The nanobody covers a mixed surface on a DUF3718 domain-containing protein from Bowmanella. Strands offer hydrophobic side chains and backbone groups, helices present arginines among nonpolar residues, and the surrounding loops carry both charges.

Target sequence: MLALKKLTCALVLCSPLYVSAKPLYVPTDDSIGTRLCVSAAMDIPIRFHRLQQHSGLTLSYIAKELRCNGESIGDFAYEAGNTYVAKRLNRHNPKATYTEIKDIAKQKDADKEKIIHVSGS

Starting nanobody (VHH): EVQLVESGGGVVQPGGSLRLSCAASGFSLSDNYLYWYRQAAGIERELIASITYDGTTYYVDSVKGRFTISRDNSENTMYLQMNSLRAEDTGLYYCAAFDLYSPKASLYWGQGTLVTVSS

Structure prediction before any mutation:
Amino acid sequence: MLALKKLTCALVLCSPLYVSAKPLYVPTDDSIGTRLCVSAAMDIPIRFHRLQQHSGLTLSYIAKELRCNGESIGDFAYEAGNTYVAKRLNRHNPKATYTEIKDIAKQKDADKEKIIHVSGS
Amino acid sequence: EVQLVESGGGVVQPGGSLRLSCAASGFSLSDNYLYWYRQAAGIERELIASITYDGTTYYVDSVKGRFTISRDNSENTMYLQMNSLRAEDTGLYYCAAFDLYSPKASLYWGQGTLVTVSS
């Protein structure tokens, strides 16, 4: 009984609880490009839309031309896990590298508590 | 006019506690990403804690478990509760807010409040 419960209990059977801490995105400057990049990484869609409206830039222009740490903003948002914003941006960027790999890259073991400094251009 | 004003710094013995406050005027803290930074003598200013508009918090390892960031949107004030203070916590503590929605992009800083941990 105890042996079976010990095997069944299998403290080892429980997968390690991977609490994937969302990275903290921190702006390097106060330009509109950097603001859009931080928002695309961390904001819910209505807040990103509000910023995009205030920027005076079209969603199509942002999606095609804005680079966040050297990546297109839609791909940057997707890597940040902001899937709804990312999909909306990538619909306007024919060169997007949007993937259907079901966010596998977001299961990286090493990225807990990562701070990502953001520069948009 | 946008201002952030820190208060609550002082001299405290190791193991002691302080509560810092950051009062905002001219804008609402609820719409912003909020930060606490500290700067020890001879060292670059470092981020130590953050709170997002949805209440998600972040702490660097050196303060995790000892410091607690919070905010009270009705008072337009952010707090940093600092427990189990150590000599290496000595420095100027700054609050910061990143205003994504201003026509002028702004990362706003307070003036800093000094925390000294010494026996």

Numbering runs sequentially along each chain, not by an antibody scheme. All structures and binding effects here are computed estimates that experiments would need to confirm. Each candidate is built on, and compared with, the incumbent, the best design so far.

## Candidate 1: Position 53

Carrying Tyr53 to Gln in CDR2, the binder is predicted to attach less firmly. The tyrosine lies against target Arg47 and hydrogen bonds to the backbone of Ile44. The mutant cannot be placed reliably, so loss of these contacts is only a possible explanation. The starting design remains the incumbent.

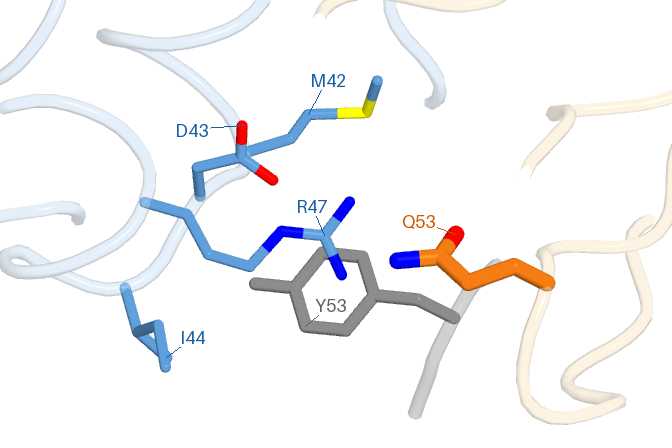
Tyr53 to Gln, with the old side chain in gray, the new in orange, and target Met42, Asp43, Ile44 and Arg47 in blue. These views use one predicted model apiece and draw its polar contacts as dashes; some don't hold up in repeat predictions, and the text doesn't count them.

## Candidate 2: Position 98

From what the model says, Phe98 to Tyr in CDR3 likely enhances binding. Either ring rests against target Pro27, Arg35 and Val38, and binder Ser106 now hydrogen bonds to target Asp30. Tyrosine preserves aromatic packing, while its hydroxyl may suit the polar surroundings. This candidate becomes the incumbent.

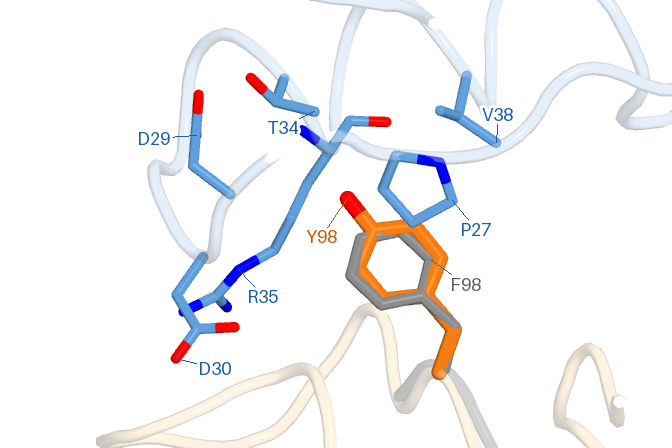
Phe98 to Tyr beside target Pro27, Asp30, Arg35 and Val38.

## Candidate 3: Position 58

Once Tyr58 to Glu is introduced in CDR2, the nanobody is expected to be a weaker binder. The incumbent's tyrosine contacts target Leu24. Glutamate does too, and also meets target Lys22, hydrogen bonding to its backbone. CDR1 gains contacts, but binder Ser106 loses its packing against target Arg35, which may offset them. Tyr58 stays.

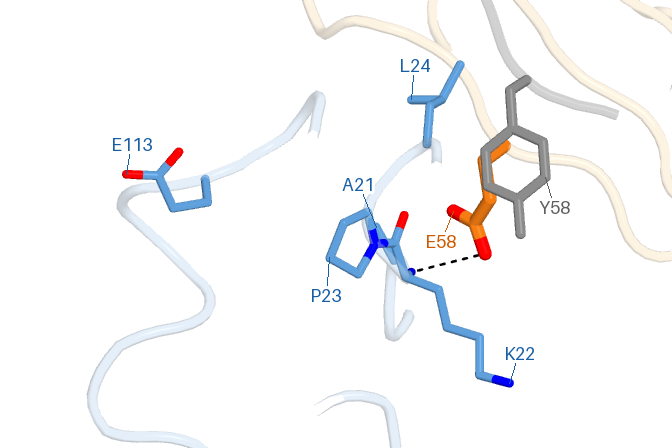
Tyr58 to Glu with target Lys22, Leu24 and Glu113.

## Candidate 4: Positions 35 and 98

With Tyr35 to Leu in CDR1 and Tyr98 to Trp, the modelled binder attaches far less firmly. Binder Tyr35 grazes target Tyr25, Val26 and Pro27, while binder Tyr98 sits against target Pro27, Arg35 and Val38. Tryptophan may be too bulky here, but no dependable complex emerges and either mutation could be responsible. Neither is kept.

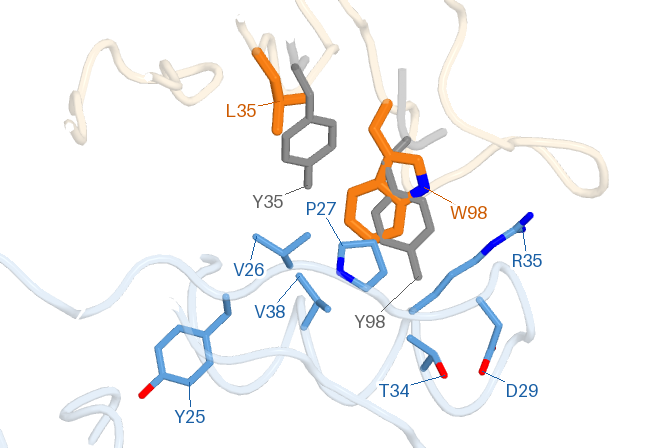
Tyr35 to Leu and Tyr98 to Trp near target Tyr25, Pro27, Arg35 and Val38.

## Candidate 5: Positions 105 and 106

The model suggests that Ala105 to Ser with Ser106 to Gly, both in CDR3, diminishes binding. Position 105 only brushes the target before and after. Glycine gives up Ser106's hydrogen bond to target Asp30 and its packing against Arg35, a plausible cost that this pair cannot isolate. The incumbent stands.

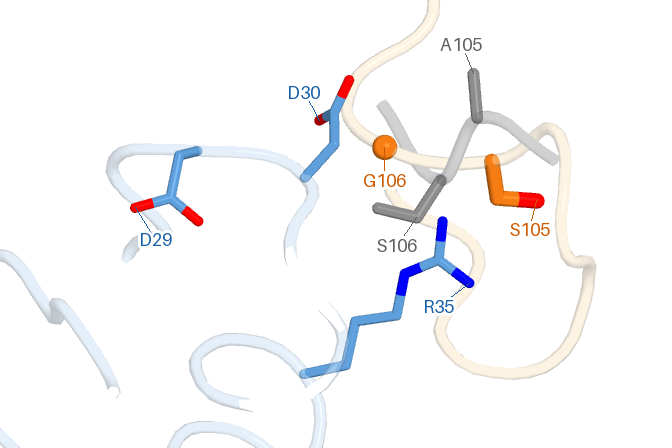
Ala105 to Ser and Ser106 to Gly with target Asp29, Asp30 and Arg35.

## Candidate 6: Positions 53 and 58

Once Tyr53 to Val and Tyr58 to Ile are introduced, predicted binding becomes much weaker. The rings cover target Arg47 and Leu24, respectively. Short, branched side chains may lack the necessary reach, although the mutant's placement is too uncertain to show this. Both tyrosines remain.

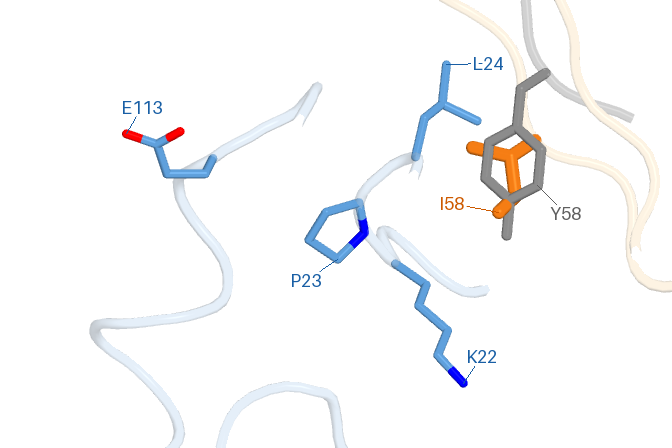
Tyr58 to Ile near target Lys22, Pro23, Leu24 and Glu113.

## Candidate 7: Position 58

Carrying Tyr58 to Arg, the binder is expected to hold the target less firmly. Arginine retains the contact with target Leu24, lies along Lys22 and hydrogen bonds to that lysine's backbone. Binder Tyr35 also bonds to the backbone of target Tyr25. These gains do not explain the decline, and the incumbent is unchanged.

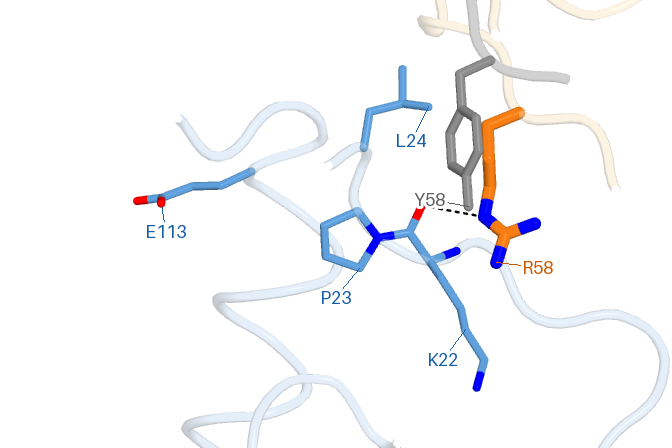
Tyr58 to Arg beside target Lys22, Pro23, Leu24 and Glu113.

## Candidate 8: Position 107

According to the model, Leu107 to Arg in CDR3 likely diminishes binding. Leucine hardly reaches target Asp30, whereas arginine presses against target Pro27 and hydrogen bonds to its backbone. Stripping water from the charged group may cost more than these contacts return. Leu107 is retained.

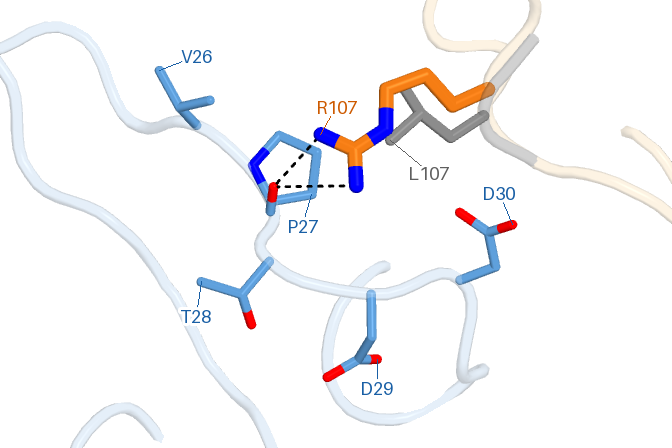
Leu107 to Arg with target Val26 through Asp30.

## Candidate 9: Positions 50 and 59

With Ser50 to Met and Tyr59 to Asn in CDR2, the nanobody becomes a weaker binder in the computation. Methionine extends serine's contact with target Leu24 to Met42. Asparagine skims Leu24, where tyrosine has no consistent target partner. The added packing leaves the result unexplained, and both mutations are dropped.

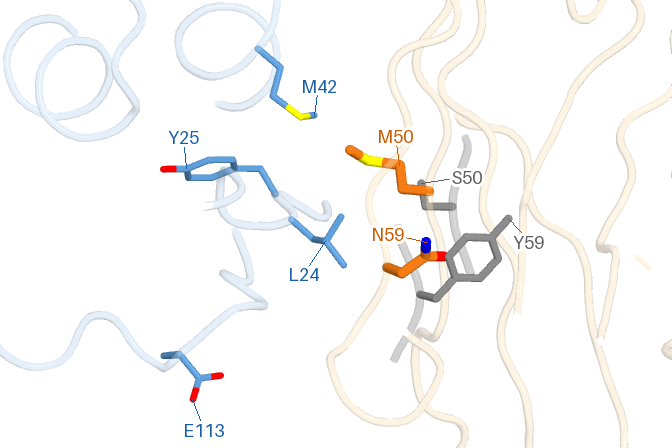
Ser50 to Met and Tyr59 to Asn near target Leu24 and Met42.

## Candidate 10: Positions 50 and 100

Bearing Ser50 to Asp and, in CDR3, Leu100 to Asn, the binder is predicted to attach far less firmly. Ser50 adjoins target Leu24, while Leu100 contacts target Arg35 and Ser39 and bonds to Arg35 through its own backbone. A charge beside leucine or lost nonpolar packing could each be costly, but without a trustworthy structure both remain conjecture. The incumbent stays.

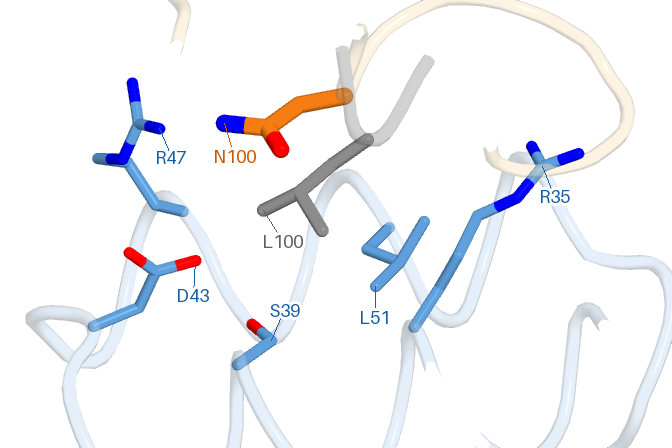
Leu100 to Asn, overlaid on the earlier design's pose, with target Arg35, Ser39 and Leu51.

## Candidate 11: Position 106

From what the model says, Ser106 to Gly alone likely reduces binding. Serine's hydrogen bond to target Asp30 and its packing against Arg35 disappear. Binder Ala105 now meets that arginine, apparently without compensating. Glycine may also loosen the loop, and its effect could account for candidate 5. Ser106 is kept.

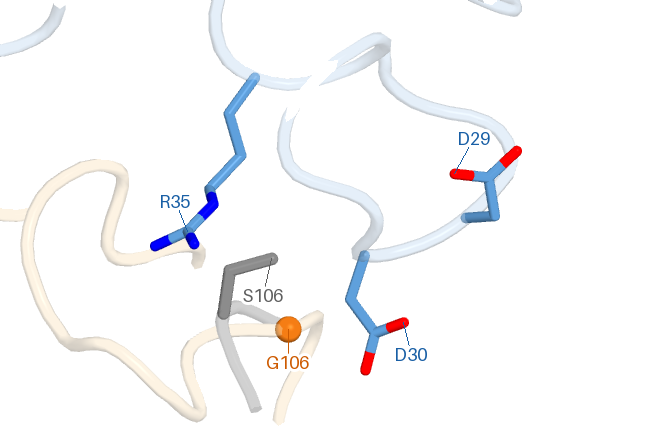
Ser106 to Gly beside target Asp29, Asp30 and Arg35.

## Candidate 12: Positions 53 and 58

Once Tyr53 to Gln and Tyr58 to Arg are introduced together, the nanobody is predicted to become a much tighter binder. Gln53 still rests on target Arg47 but lacks the bond to Ile44. Arg58 keeps the contact with target Leu24, lies against Lys22 despite their like charges, and hydrogen bonds to the backbone of Pro23.

Elsewhere, binder Tyr33 gains packing against target Val38, binder Thr52 meets target Met42, and binder Tyr35 bonds to the backbone of target Tyr25. Binder Asp31 and Tyr101 lose hydrogen bonds to target Arg47, and binder Ser50 leaves target Leu24.

Each mutation lowers predicted binding singly, although Gln53 is tested alone only in the Phe98 background. Together they may let the interface settle differently. Both join Tyr98 in the new incumbent.

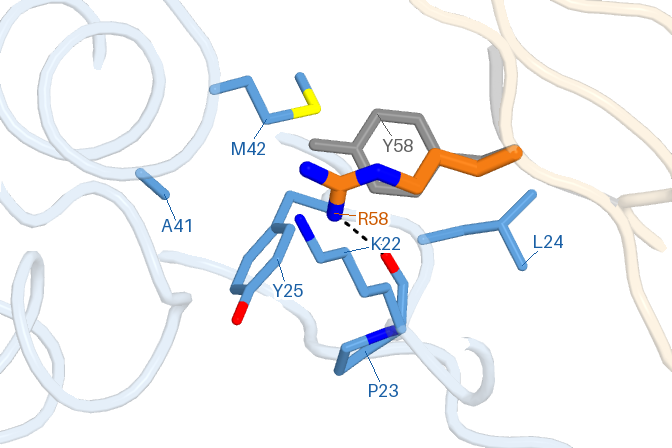
Tyr58 to Arg, with the old binder overlaid on the new pose, near target Lys22, Pro23 and Leu24.

## Candidate 13: Positions 30 and 100

Carrying Ser30 to Tyr in CDR1 and Leu100 to Gln, the binder is expected to attach less firmly. Position 30 goes from no stable contact to grazing target Arg47. Gln100 preserves leucine's contacts with target Arg35, reaches Leu51 and hydrogen bonds to Asp43. However, binder Lys104 and Ser106 lose their bonds to Arg35, perhaps outweighing the gains. Neither mutation advances.

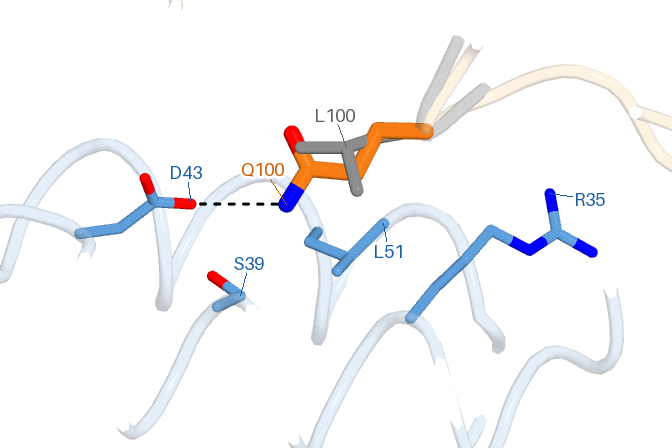
Leu100 to Gln with target Arg35, Ser39, Asp43 and Leu51.

## Candidate 14: Positions 103 and 105

The model indicates that Pro103 to Ala with Ala105 to Ser likely leaves binding about the same. The original CDR3 residues make little or no contact. Ala103 brushes target Asp30 and Arg35, Ser105's backbone bonds to Asp30, and binder Ser106 meets target Asp29. These gains may balance the lost bonds from binder Lys104 and Ser106 to Arg35. The incumbent is retained.

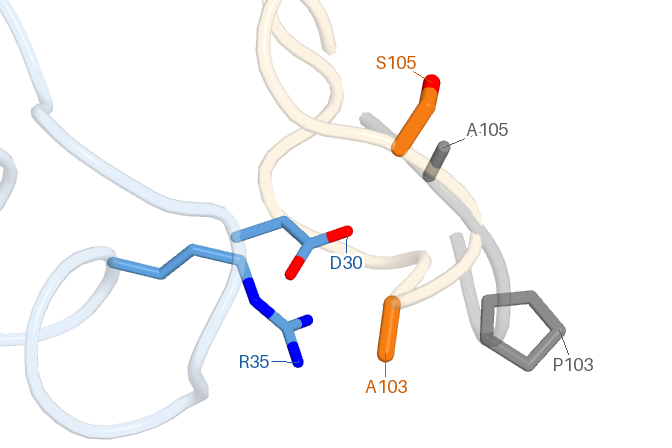
Pro103 to Ala and Ala105 to Ser beside target Asp30 and Arg35.

## Candidate 15: Positions 58 and 100

Once Arg58 to Lys and Leu100 to Ile are introduced, computed binding becomes far weaker. Lysine may not reproduce arginine's bond to the backbone of target Pro23, and isoleucine's branching near the main chain may disturb the fit against target Arg35. The complex is too uncertain to distinguish these possibilities. Both mutations are discarded.

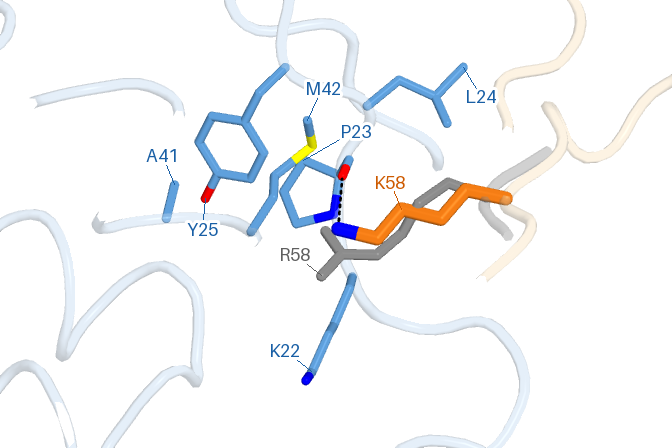
Arg58 to Lys near target Lys22, Pro23 and Leu24.

## Candidate 16: Position 98

With Tyr98 to Gly, the binder is predicted to attach far less firmly. The incumbent's tyrosine rests against target Pro27 and Arg35 and hydrogen bonds to the backbone of Asp29. No reliable arrangement is found for the mutant, but removing the ring presumably leaves a gap. Tyr98 stays.

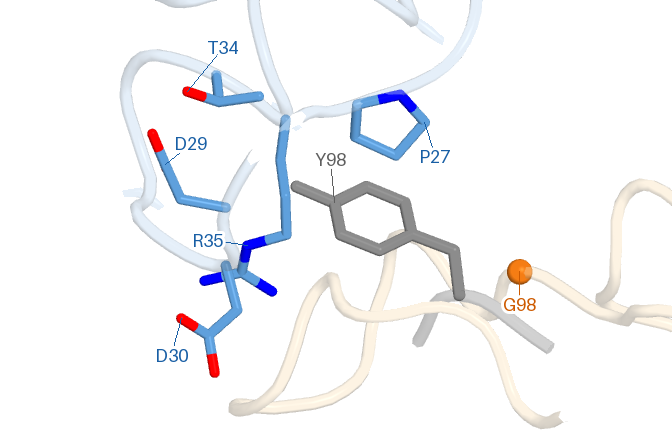
Tyr98 to Gly with target Pro27, Asp29 and Arg35.

## Candidate 17: Position 98

By the model's account, Tyr98 to Phe likely diminishes binding. Phenylalanine contacts target Pro27, Asp30 and Arg35 but cannot make tyrosine's bond to Asp29. Binder Lys104 and Ser106 also lose their bonds to Arg35, suggesting that the hydroxyl helps position CDR3. The incumbent stands.

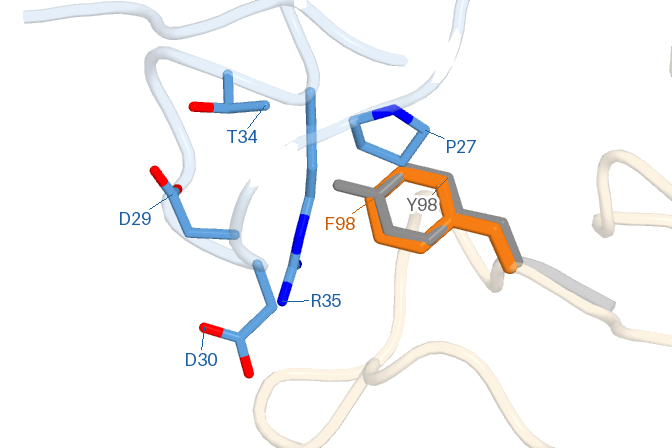
Tyr98 to Phe beside target Pro27, Asp29, Asp30 and Arg35.

## Candidate 18: Position 101

Once Tyr101 to Val is introduced in CDR3, the nanobody is expected to be a weaker binder. Tyrosine lies against target Leu51 and His54, whereas valine only skims Arg35 and His54, probably for lack of reach. Target Arg35 also loses packing from binder Leu100 and bonds from Lys104 and Ser106. Tyr101 is kept.

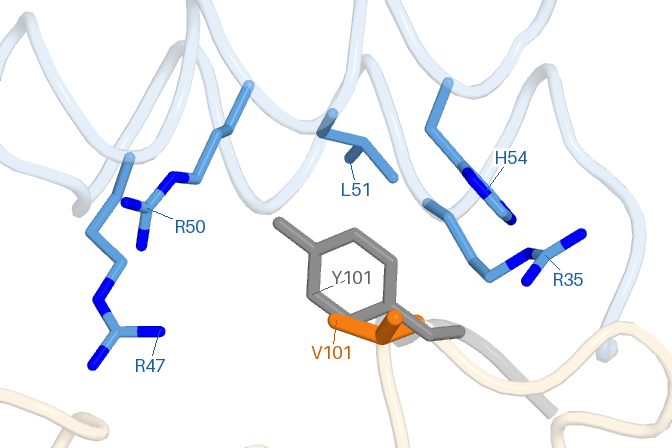
Tyr101 to Val with target Arg35, Leu51 and His54.

## What the target asks of a binder

The best design overall is candidate 12, which carries Tyr53 to Gln, Tyr58 to Arg and Phe98 to Tyr. Its predicted binding is far better than that of the start, with moderate confidence in the modelled interface.

Final nanobody: EVQLVESGGGVVQPGGSLRLSCAASGFSLSDNYLYWYRQAAGIERELIASITQDGTTRYVDSVKGRFTISRDNSENTMYLQMNSLRAEDTGLYYCAAYDLYSPKASLYWGQGTLVTVSS

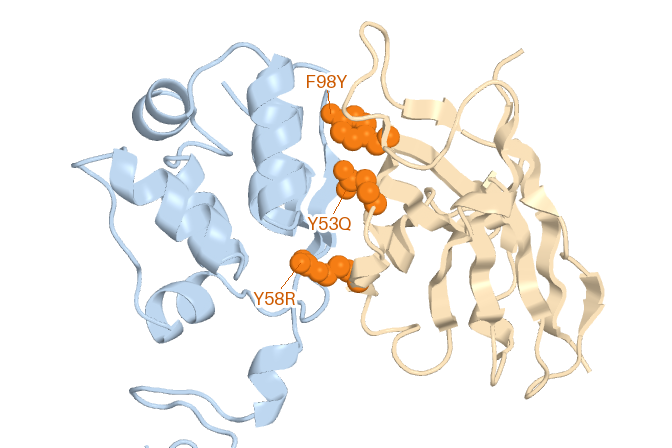
The final complex, with the target pale blue, the binder pale orange, and side chains that differ from the start as orange spheres.

The predictions favor a CDR3 that gathers around target Arg35, with backbone hydrogen bonds from binder Leu100, Ser102 and Lys104 and a small polar serine at 106. Position 98 does best with tyrosine's ring and hydroxyl, and position 101 with a large ring reaching target Leu51 and His54.

In CDR2, they favor Gln53 and Arg58 as a pair, long polar side chains lying against target Arg47 and Lys22 through Leu24, respectively. In support, binder Asp31 and Asp54 form salt bridges with target Arg47, binder Tyr33 covers target Val38, Met42 and Asp43, and binder Tyr35 bonds to the target strand. Framework Leu47 meets target Leu24, Val26 and Ile115.

The predictions argue against shrinking binder positions 98, 101 or 106, placing arginine at 107, or adopting only half of the CDR2 pair. Changes at 50 and 100 also fare poorly, though they are tested only alongside other mutations. Extra contacts at a mutated residue often accompany weaker predicted binding, so each mutation is best judged across the whole interface.